The binder covers a patch of strands and loops on BrnA, the antitoxin of a type II toxin-antitoxin system from Aquamicrobium. The strands offer tryptophan, valine, proline and threonine side chains to pack against, while acidic residues lie both among them and in the neighbouring loops. The binder is a nanobody (VHH) of 122 residues, with three variable loops, CDR1 to CDR3, carried on a framework.

The target sequence is: MRGKRFSVVLDPTNLWTVWDGEEETPAVFGDRVLCSLSESEACSACDVLNAIDERRRWRRPQPVSQEGLRMENVLDPEVIAKFKATGPGWQSRINEVLRAAKL

The starting binder sequence is: QLQLVESGGGLVQPGGSLRLSCEASGFTVSSRFMGWYRQAPGKQRELVAFISKRGKTWYADSVKGRFTISRDNAKNTVYLQMNSLRPEDTAIYYCATDLPVSPGSDEFMFYWGKGTPVTVSS

A model of the two together, with the target as the first chain:
Amino acid sequence: MRGKRFSVVLDPTNLWTVWDGEEETPAVFGDRVLCSLSESEACSACDVLNAIDERRRWRRPQPVSQEGLRMENVLDPEVIAKFKATGPGWQSRINEVLRAAKL
Amino acid sequence: QLQLVESGGGLVQPGGSLRLSCEASGFTVSSRFMGWYRQAPGKQRELVAFISKRGKTWYADSVKGRFTISRDNAKNTVYLQMNSLRPEDTAIYYCATDLPVSPGSDEFMFYWGKGTPVTVSS
Repeated sequence: MRGKRFSVVLDPTNLWTVWDGEEETPAVFGDRVLCSLSESEACSACDVLNAIDERRRWRRPQPVSQEGLRMENVLDPEVIAKFKATGPGWQSRINEVLRAAKL
Repeated sequence: QLQLVESGGGLVQPGGSLRLSCEASGFTVSSRFMGWYRQAPGKQRELVAFISKRGKTWYADSVKGRFTISRDNAKNTVYLQMNSLRPEDTAIYYCATDLPVSPGSDEFMFYWGKGTPVTVSS
């Protein structure tokens, strides 16, 4: 599964398995294989594992250039293009907009 | 065209041994996950053991130390060596793999054979 490491599949037990697309096996978390789950359990576990995997990717050491952390890699291309059109300093302007947002 | 054929099941006494075979056609066993599942009468089918394409193995706690999964890439076959068999190992044993729904798809489905019955009678 491109874009996400983990997915859910219906397995031969007629129950759900969280599939690890990188290892190409049922997902293993700790000592447990994530198989024979209800659909909702499998979907919840899958979402959690993908979130963990994404955080681990962001924590890995970066090249000196920091290219992997550019705003262009985090925000939609449409949003990036809009800010780039404002000229030099566009990255700071994104930061200002986000700082001002009410969550 | 894709086919998984299990064999080697039979009747055996407690403490005995059997070796199950799963011969694959239409794909190469060394390029895929291969798993053994079993279903006892009146129970849900359960995963017993698997071997990854890189050769990593996993076993359910109920069979750990007694069962061994392996493969012979030259014969395109996966084996389950079952030792110290117990009556609770009585089941139909199925070989399974995970294959794409269609060529190039990122959706996958499990495929399995018709199974081979194992009876361990006391």

Residues are numbered sequentially along each chain, without an antibody numbering scheme. All structures and binding effects here are model predictions, so experiments might show something different. Each variant adds one mutation to the running best, which at first is the starting design.

Does D98S, in CDR3, disrupt the binder's association with the target? No, association is predicted to improve, and this variant becomes the running best. With Asp98, the binder has no reliable modelled placement on the target. With Ser98 it finds one, and the serine rests against the target's Trp19. A plausible reading is that a negative charge is unwelcome beside a large aromatic ring on an already acidic surface.

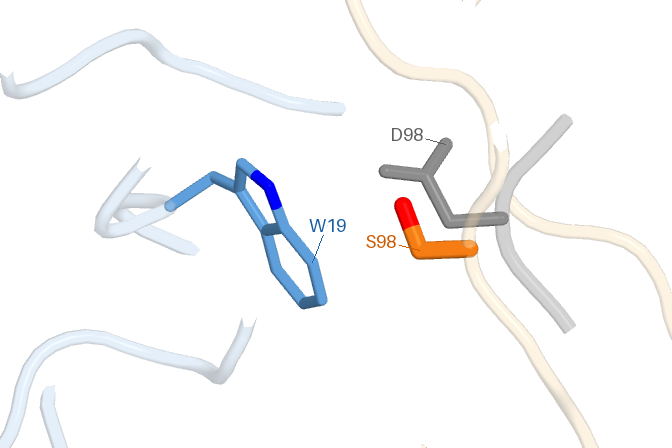
The D98S site is shown with the target's Trp19, with the old side chain in gray, the new one in orange and the target residue in blue. In every panel, a dashed line is a polar contact in that particular model; the description keeps to bonds found in a majority of the models.

Does the S98N variant enhance binding to the target? No, predicted binding is essentially unaltered, and Ser98 stays. Asparagine lies against the target's Trp19 as serine does, although the binder's Phe108 loses touch with the target's Glu24. Since asparagine is close to aspartate in shape but neutral, the result supports the idea that charge is the trouble with Asp98.

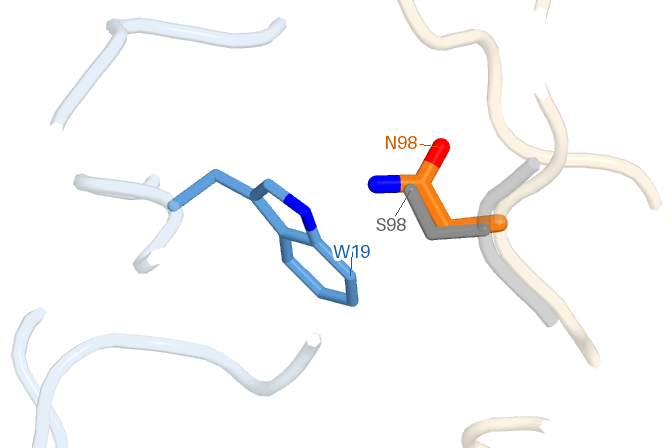
The S98N mutation is shown beside the target's Trp19.

Is there any binding benefit from F108R, also in CDR3? Neither benefit nor harm is predicted, so Phe108 is kept. Phenylalanine contacts the target's Trp19 and Glu24, whereas arginine contacts Trp19 and Val9. Elsewhere, the binder's Trp112 meets the target's Asp11, but the binder's Arg32 loses its salt bridge to the target's Glu24, and the binder's Arg45 gives up its packing and backbone hydrogen bond with the target's Pro12. These gains and losses may roughly cancel.

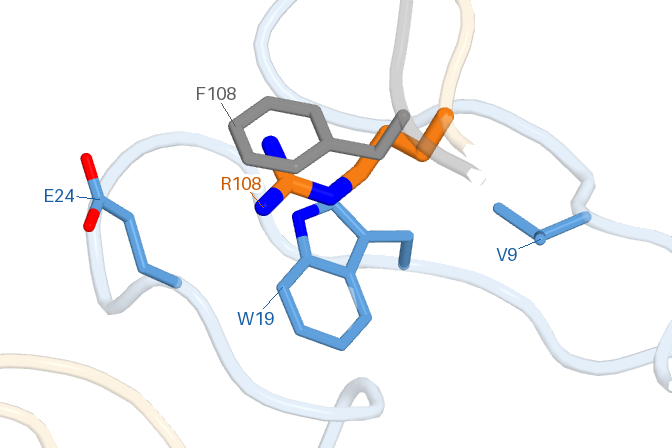
The F108R mutation is shown with the target's Val9, Trp19 and Glu24.

Does binding survive E107Q intact? Yes, it is computed to stay about the same, and the running best is unchanged. Neither glutamate nor glutamine at this CDR3 position makes lasting contact with the target. Removing a negative charge probably counts for little when the side chain is not engaged in the interface.

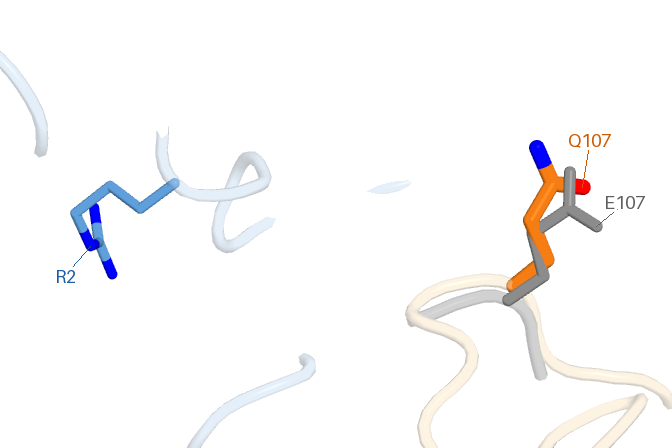
The E107Q mutation is shown with the target's Arg2.

Would the S98Y variant bind the target less well than the running best? No, it is predicted to bind better, and Tyr98 is carried forward. Serine reaches only the target's Trp19, while tyrosine extends to Val9 as well. Its broad ring probably buries more of these nonpolar strand residues. That seems to outweigh the losses: the binder's Arg32 no longer forms a salt bridge with the target's Glu24, and the binder's Phe108 leaves the target's Trp19 and Glu24.

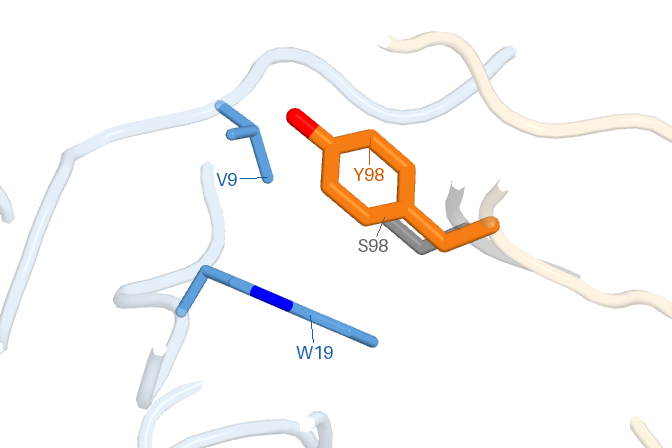
The S98Y mutation is shown with the target's Val9 and Trp19.

Does F50H, in CDR2, disrupt association with the target? Yes, the modelled association is weaker, and Phe50 stays. The phenyl ring sits against the target's Thr25, Pro26 and Val33, which histidine only grazes. A smaller, more polar ring appears to be a poorer partner for this largely nonpolar patch. A new contact between the binder's Lys53 and the target's Glu23 does not make up the difference.

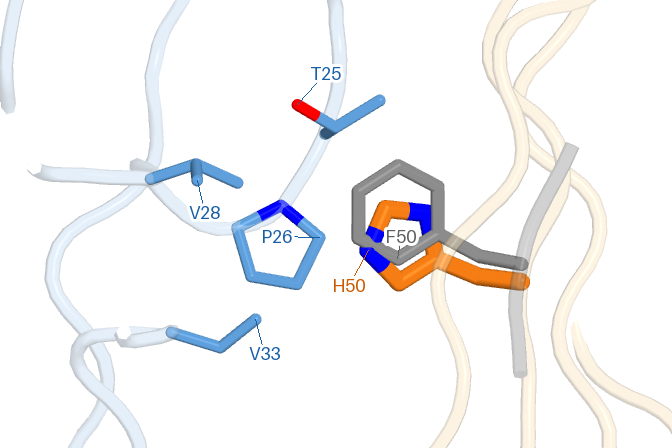
The F50H mutation is shown with the target's Thr25, Pro26, Val28 and Val33.

Does the F33V variant, altered in CDR1, enhance binding? No, it greatly reduces predicted binding and is set aside. Valine touches the same target residues as phenylalanine: Trp19, Thr25 and Pro26. Around it, however, the binder's Phe110 comes away from the target's Val9 and Trp19. The binder's Leu47 gains contact with the target's Val33, and the binder's Tyr98 gains packing and a hydrogen bond with the target's Thr17, without rescuing the variant. A short, branched side chain may touch the same neighbours as a ring while filling the space between them poorly.

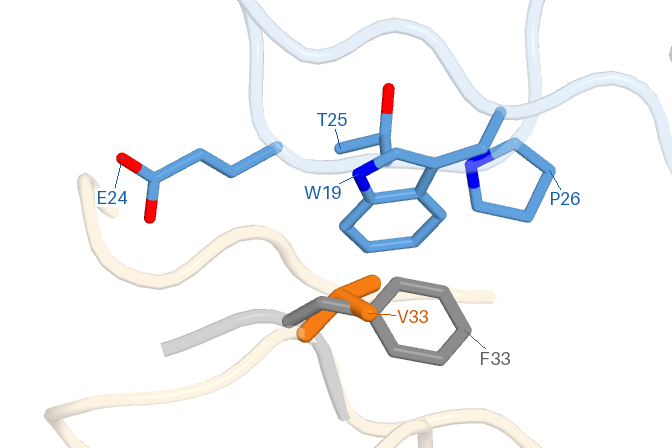
The F33V mutation is shown with the target's Trp19, Glu24, Thr25 and Pro26.

Does F33M bring any binding benefit? None. It is a large predicted liability, and Phe33 remains. Methionine keeps the target's Thr25 and Pro26 but loses Trp19. The binder's Phe110 again leaves the target's Val9 and Trp19, while the binder's Phe108 moves onto that tryptophan. A long, flexible, nonpolar chain is apparently no substitute for a flat, rigid ring here.

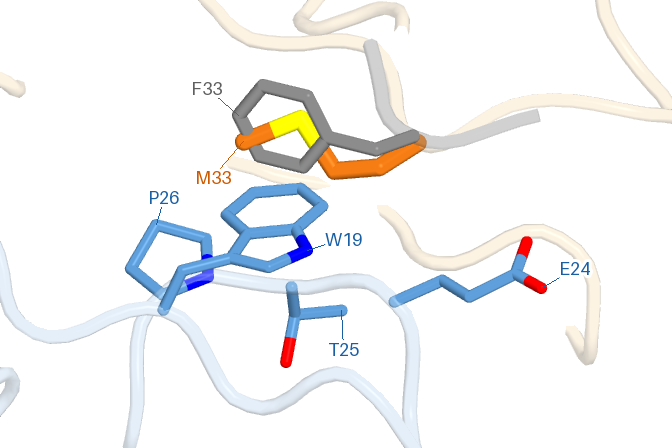
The F33M mutation is shown with the target's Trp19, Glu24, Thr25 and Pro26.

Does binding come through F33Q intact? No, it is predicted to weaken sharply, and the running best stands. Where Phe33 nestles against the target's Trp19, Thr25 and Pro26, the glutamine variant cannot be placed on the target with any certainty, so it offers no contacts to interpret. On general grounds, a polar amide would be costly to bury against tryptophan and proline.

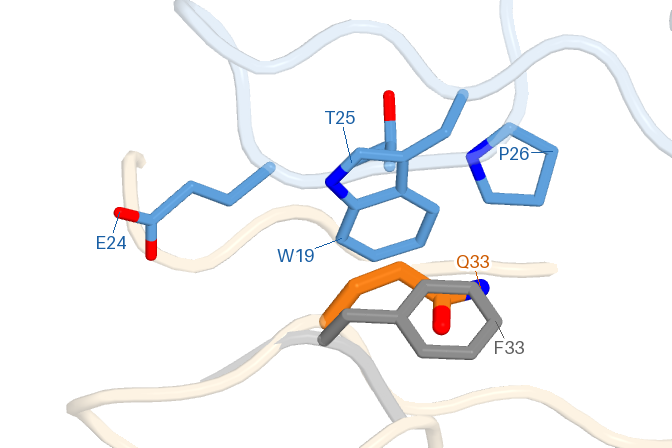
The F33Q mutation is shown with the target's Trp19, Glu24, Thr25 and Pro26.

Would the F110V variant, altered in CDR3, bind less well than the running best? Yes, it is expected to bind far less well, and it is not kept. Phe110 spans the target's Val9, Asp11, Pro12 and Trp19, of which valine retains only Pro12. The binder's Phe50 also loses the target's Pro26, although the binder's Phe108 picks up the target's Trp19. Valine seems too short to cover this stretch of the surface.

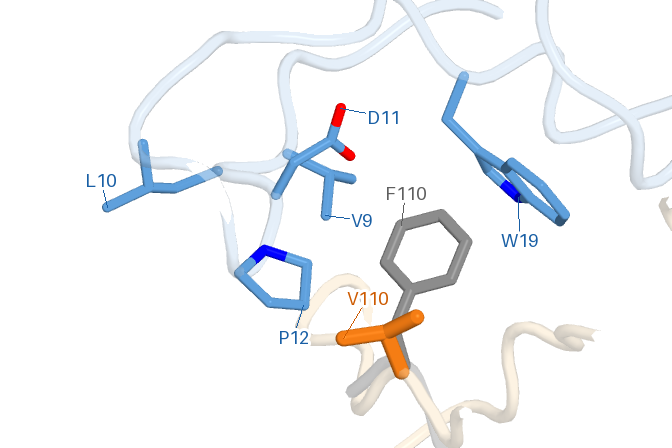
The F110V mutation is shown with the target's Val9, Leu10, Asp11, Pro12 and Trp19.

Does R54K, in CDR2, disrupt the binder's association with the target? No, computed association is about the same, and Arg54 stays. Arginine and lysine each form a salt bridge with Glu23 in a target loop. Both carry a positive charge at the end of a long side chain, which probably lets one stand in for the other.

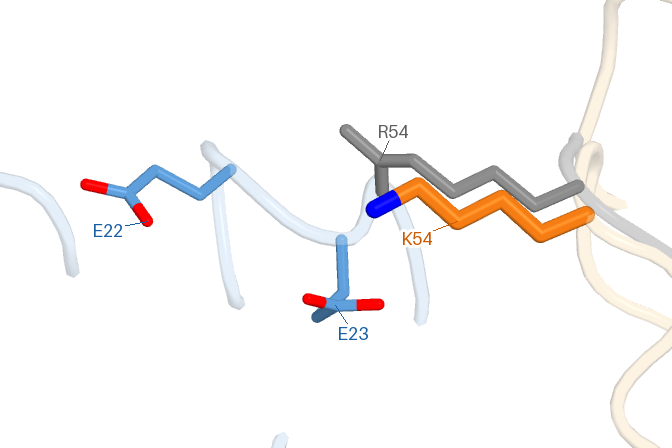
The R54K mutation is shown with the target's Glu22 and Glu23.

Does the S52P variant enhance binding to the target? No, it reduces predicted binding, so Ser52 is retained. Either residue at this CDR2 position merely brushes the target's Thr25. The losses lie nearby, where the binder's Phe33 parts from the target's Thr25 and the binder's Lys53 stops packing against the target's Glu24. Proline restricts the backbone and lacks an amide hydrogen, so it may distort the loop and displace its neighbours.

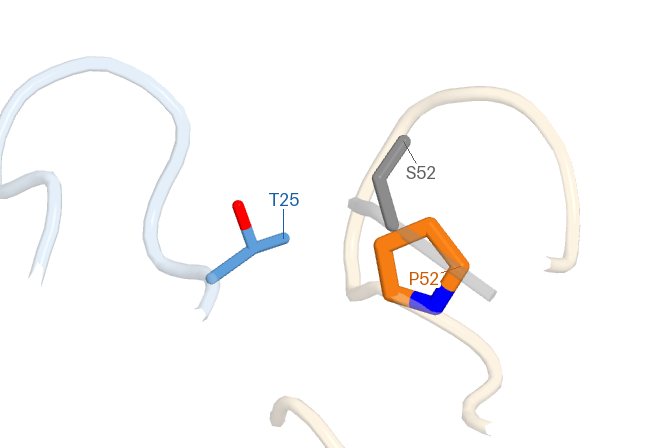
The S52P mutation is shown beside the target's Thr25.

Is there any binding benefit from F50T? None. It is predicted to be a severe liability, and Phe50 is kept. Threonine makes no stable contact with the target, giving up the ring's packing against Thr25, Pro26 and Val33 there. The binder's Phe110 also slips off the target's Val9 and Trp19. Taken with the milder setback from histidine, this suggests that position 50 needs both bulk and a nonpolar face.

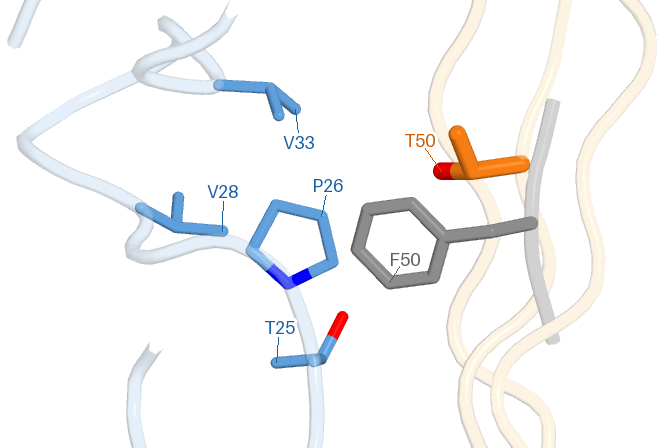
The F50T mutation is shown with the target's Thr25, Pro26, Val28 and Val33.

Does binding survive R54N intact? Yes, modelled binding is much the same, and the running best keeps Arg54. The salt bridge to the target's Glu23 gives way to a glancing contact, while the binder's Lys53 comes to lie against that glutamate. The bridge therefore looks dispensable, perhaps because water competes for such charges or because the neighbouring lysine compensates.

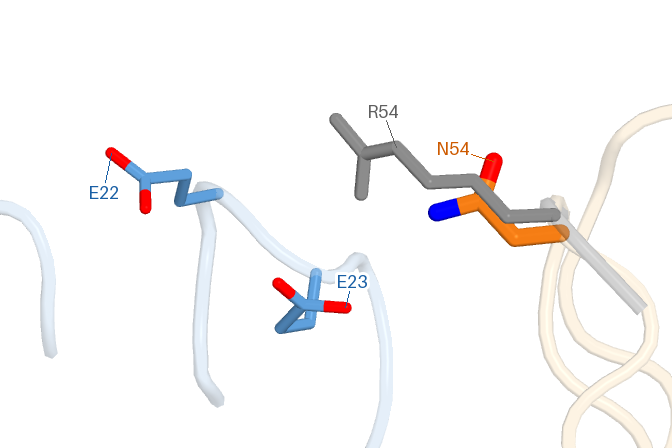
The R54N mutation is shown with the target's Glu22 and Glu23.

Would the F33L variant bind the target less well than the running best? Yes, far less well in the prediction, so Phe33 stays. Leucine reaches the target's Trp19, Thr25 and Pro26 as phenylalanine does, though the binder's Phe110 loses the target's Trp19. The contacts alone do not explain so large a drop. With valine, methionine and glutamine also faring badly, the likely requirement is the size and flat shape of an aromatic ring.

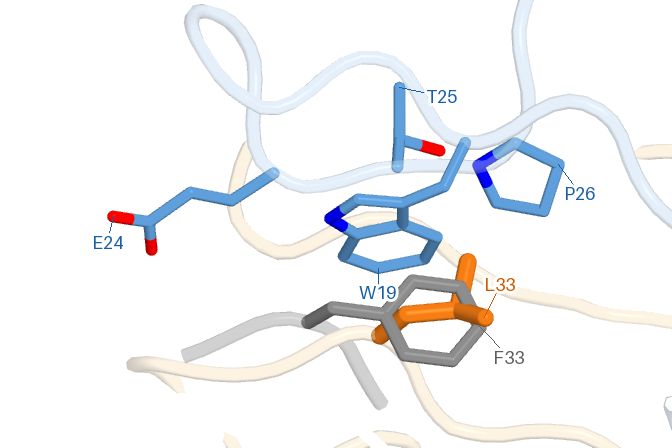
The F33L mutation is shown with the target's Trp19, Glu24, Thr25 and Pro26.

Does F110L disrupt association with the target? No, it is predicted to promote association, and this variant becomes the running best. Leucine lets go of the target's Val9 and Trp19 but holds Pro12 and, unlike valine, Asp11. The binder's Leu47 and Trp58 gain contact with the target's Val33 and Val28, respectively. Against that, the binder's Phe33 loses the target's Trp19, the binder's Phe50 loses the target's Pro26, and the binder's Asp61 approaches the like-charged Asp31 of the target.

Leucine may be long enough to hold its site while letting the binder settle against the target's loop valines, though such mixed changes leave the cause uncertain. The result also suggests that contact between position 110 and the target's Trp19 is not essential, so its loss is unlikely to be the whole reason for the earlier setbacks.

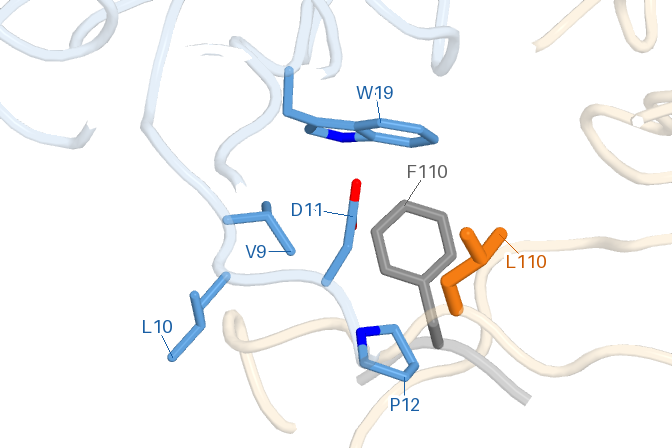
The F110L mutation is shown with the target's Val9, Leu10, Asp11, Pro12 and Trp19.

With Leu110 now in the binder, does the F33V variant enhance binding? No, predicted binding again falls steeply, and Phe33 is retained. In this setting phenylalanine contacts the target's Thr25 and Pro26, whereas valine contacts Trp19 and Thr25. The binder's Phe50 and Tyr98 close in on the target's Pro26 and the binder's Phe108 meets the target's Trp19, but Tyr98 loses a hydrogen bond to the target's Asp11. The preference for a ring at position 33 appears to hold with either phenylalanine or leucine at position 110.

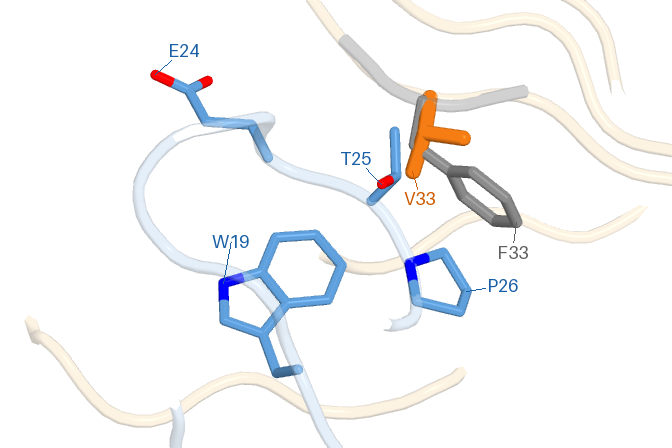
The F33V mutation in the Leu110 binder is shown with the target's Trp19, Glu24, Thr25 and Pro26.

The best design overall carries D98Y, reached by way of serine, together with F110L. It is predicted to bind far better than the starting design, and its modelled interface warrants moderate confidence.

Its sequence is: QLQLVESGGGLVQPGGSLRLSCEASGFTVSSRFMGWYRQAPGKQRELVAFISKRGKTWYADSVKGRFTISRDNAKNTVYLQMNSLRPEDTAIYYCATYLPVSPGSDEFMLYWGKGTPVTVSS

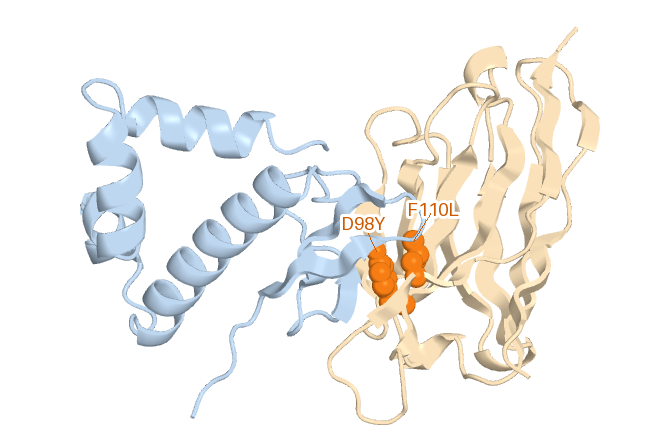
The whole final complex is shown with the target in pale blue, the binder in pale orange, and the side chains that differ from the start, Tyr98 and Leu110, as orange spheres.

For this target, the predictions favor a binder that lays aromatic side chains across the strands. The binder's Phe33 covers the target's Thr25 and Pro26, and the binder's Phe50 covers the target's Thr25 and Val28; every replacement tried at either position lowers predicted binding. At position 98, neutral residues are preferred to aspartate, and tyrosine does best of those tried. In the final model it rests on the target's Val9, Thr17 and Trp19 and hydrogen bonds to Asp11 and Thr17. Position 110 favors a nonpolar side chain that reaches the target's Asp11 and Pro12, with leucine ahead of phenylalanine and valine far behind.

Around this core, the binder's Leu47 and Trp58 meet the target's loop valines, the binder's Trp112 meets the target's Pro12 and Thr13, and the binder's Lys53 pairs with the target's Glu24, although no variant tests these positions directly. Binder positions 54, 107 and 108 accept the mutations tried with little predicted effect. The predictions argue against aspartate at 98, proline at 52, a side chain as short as valine at 110, a smaller or more polar residue at 50, and giving up the aromatic ring at 33.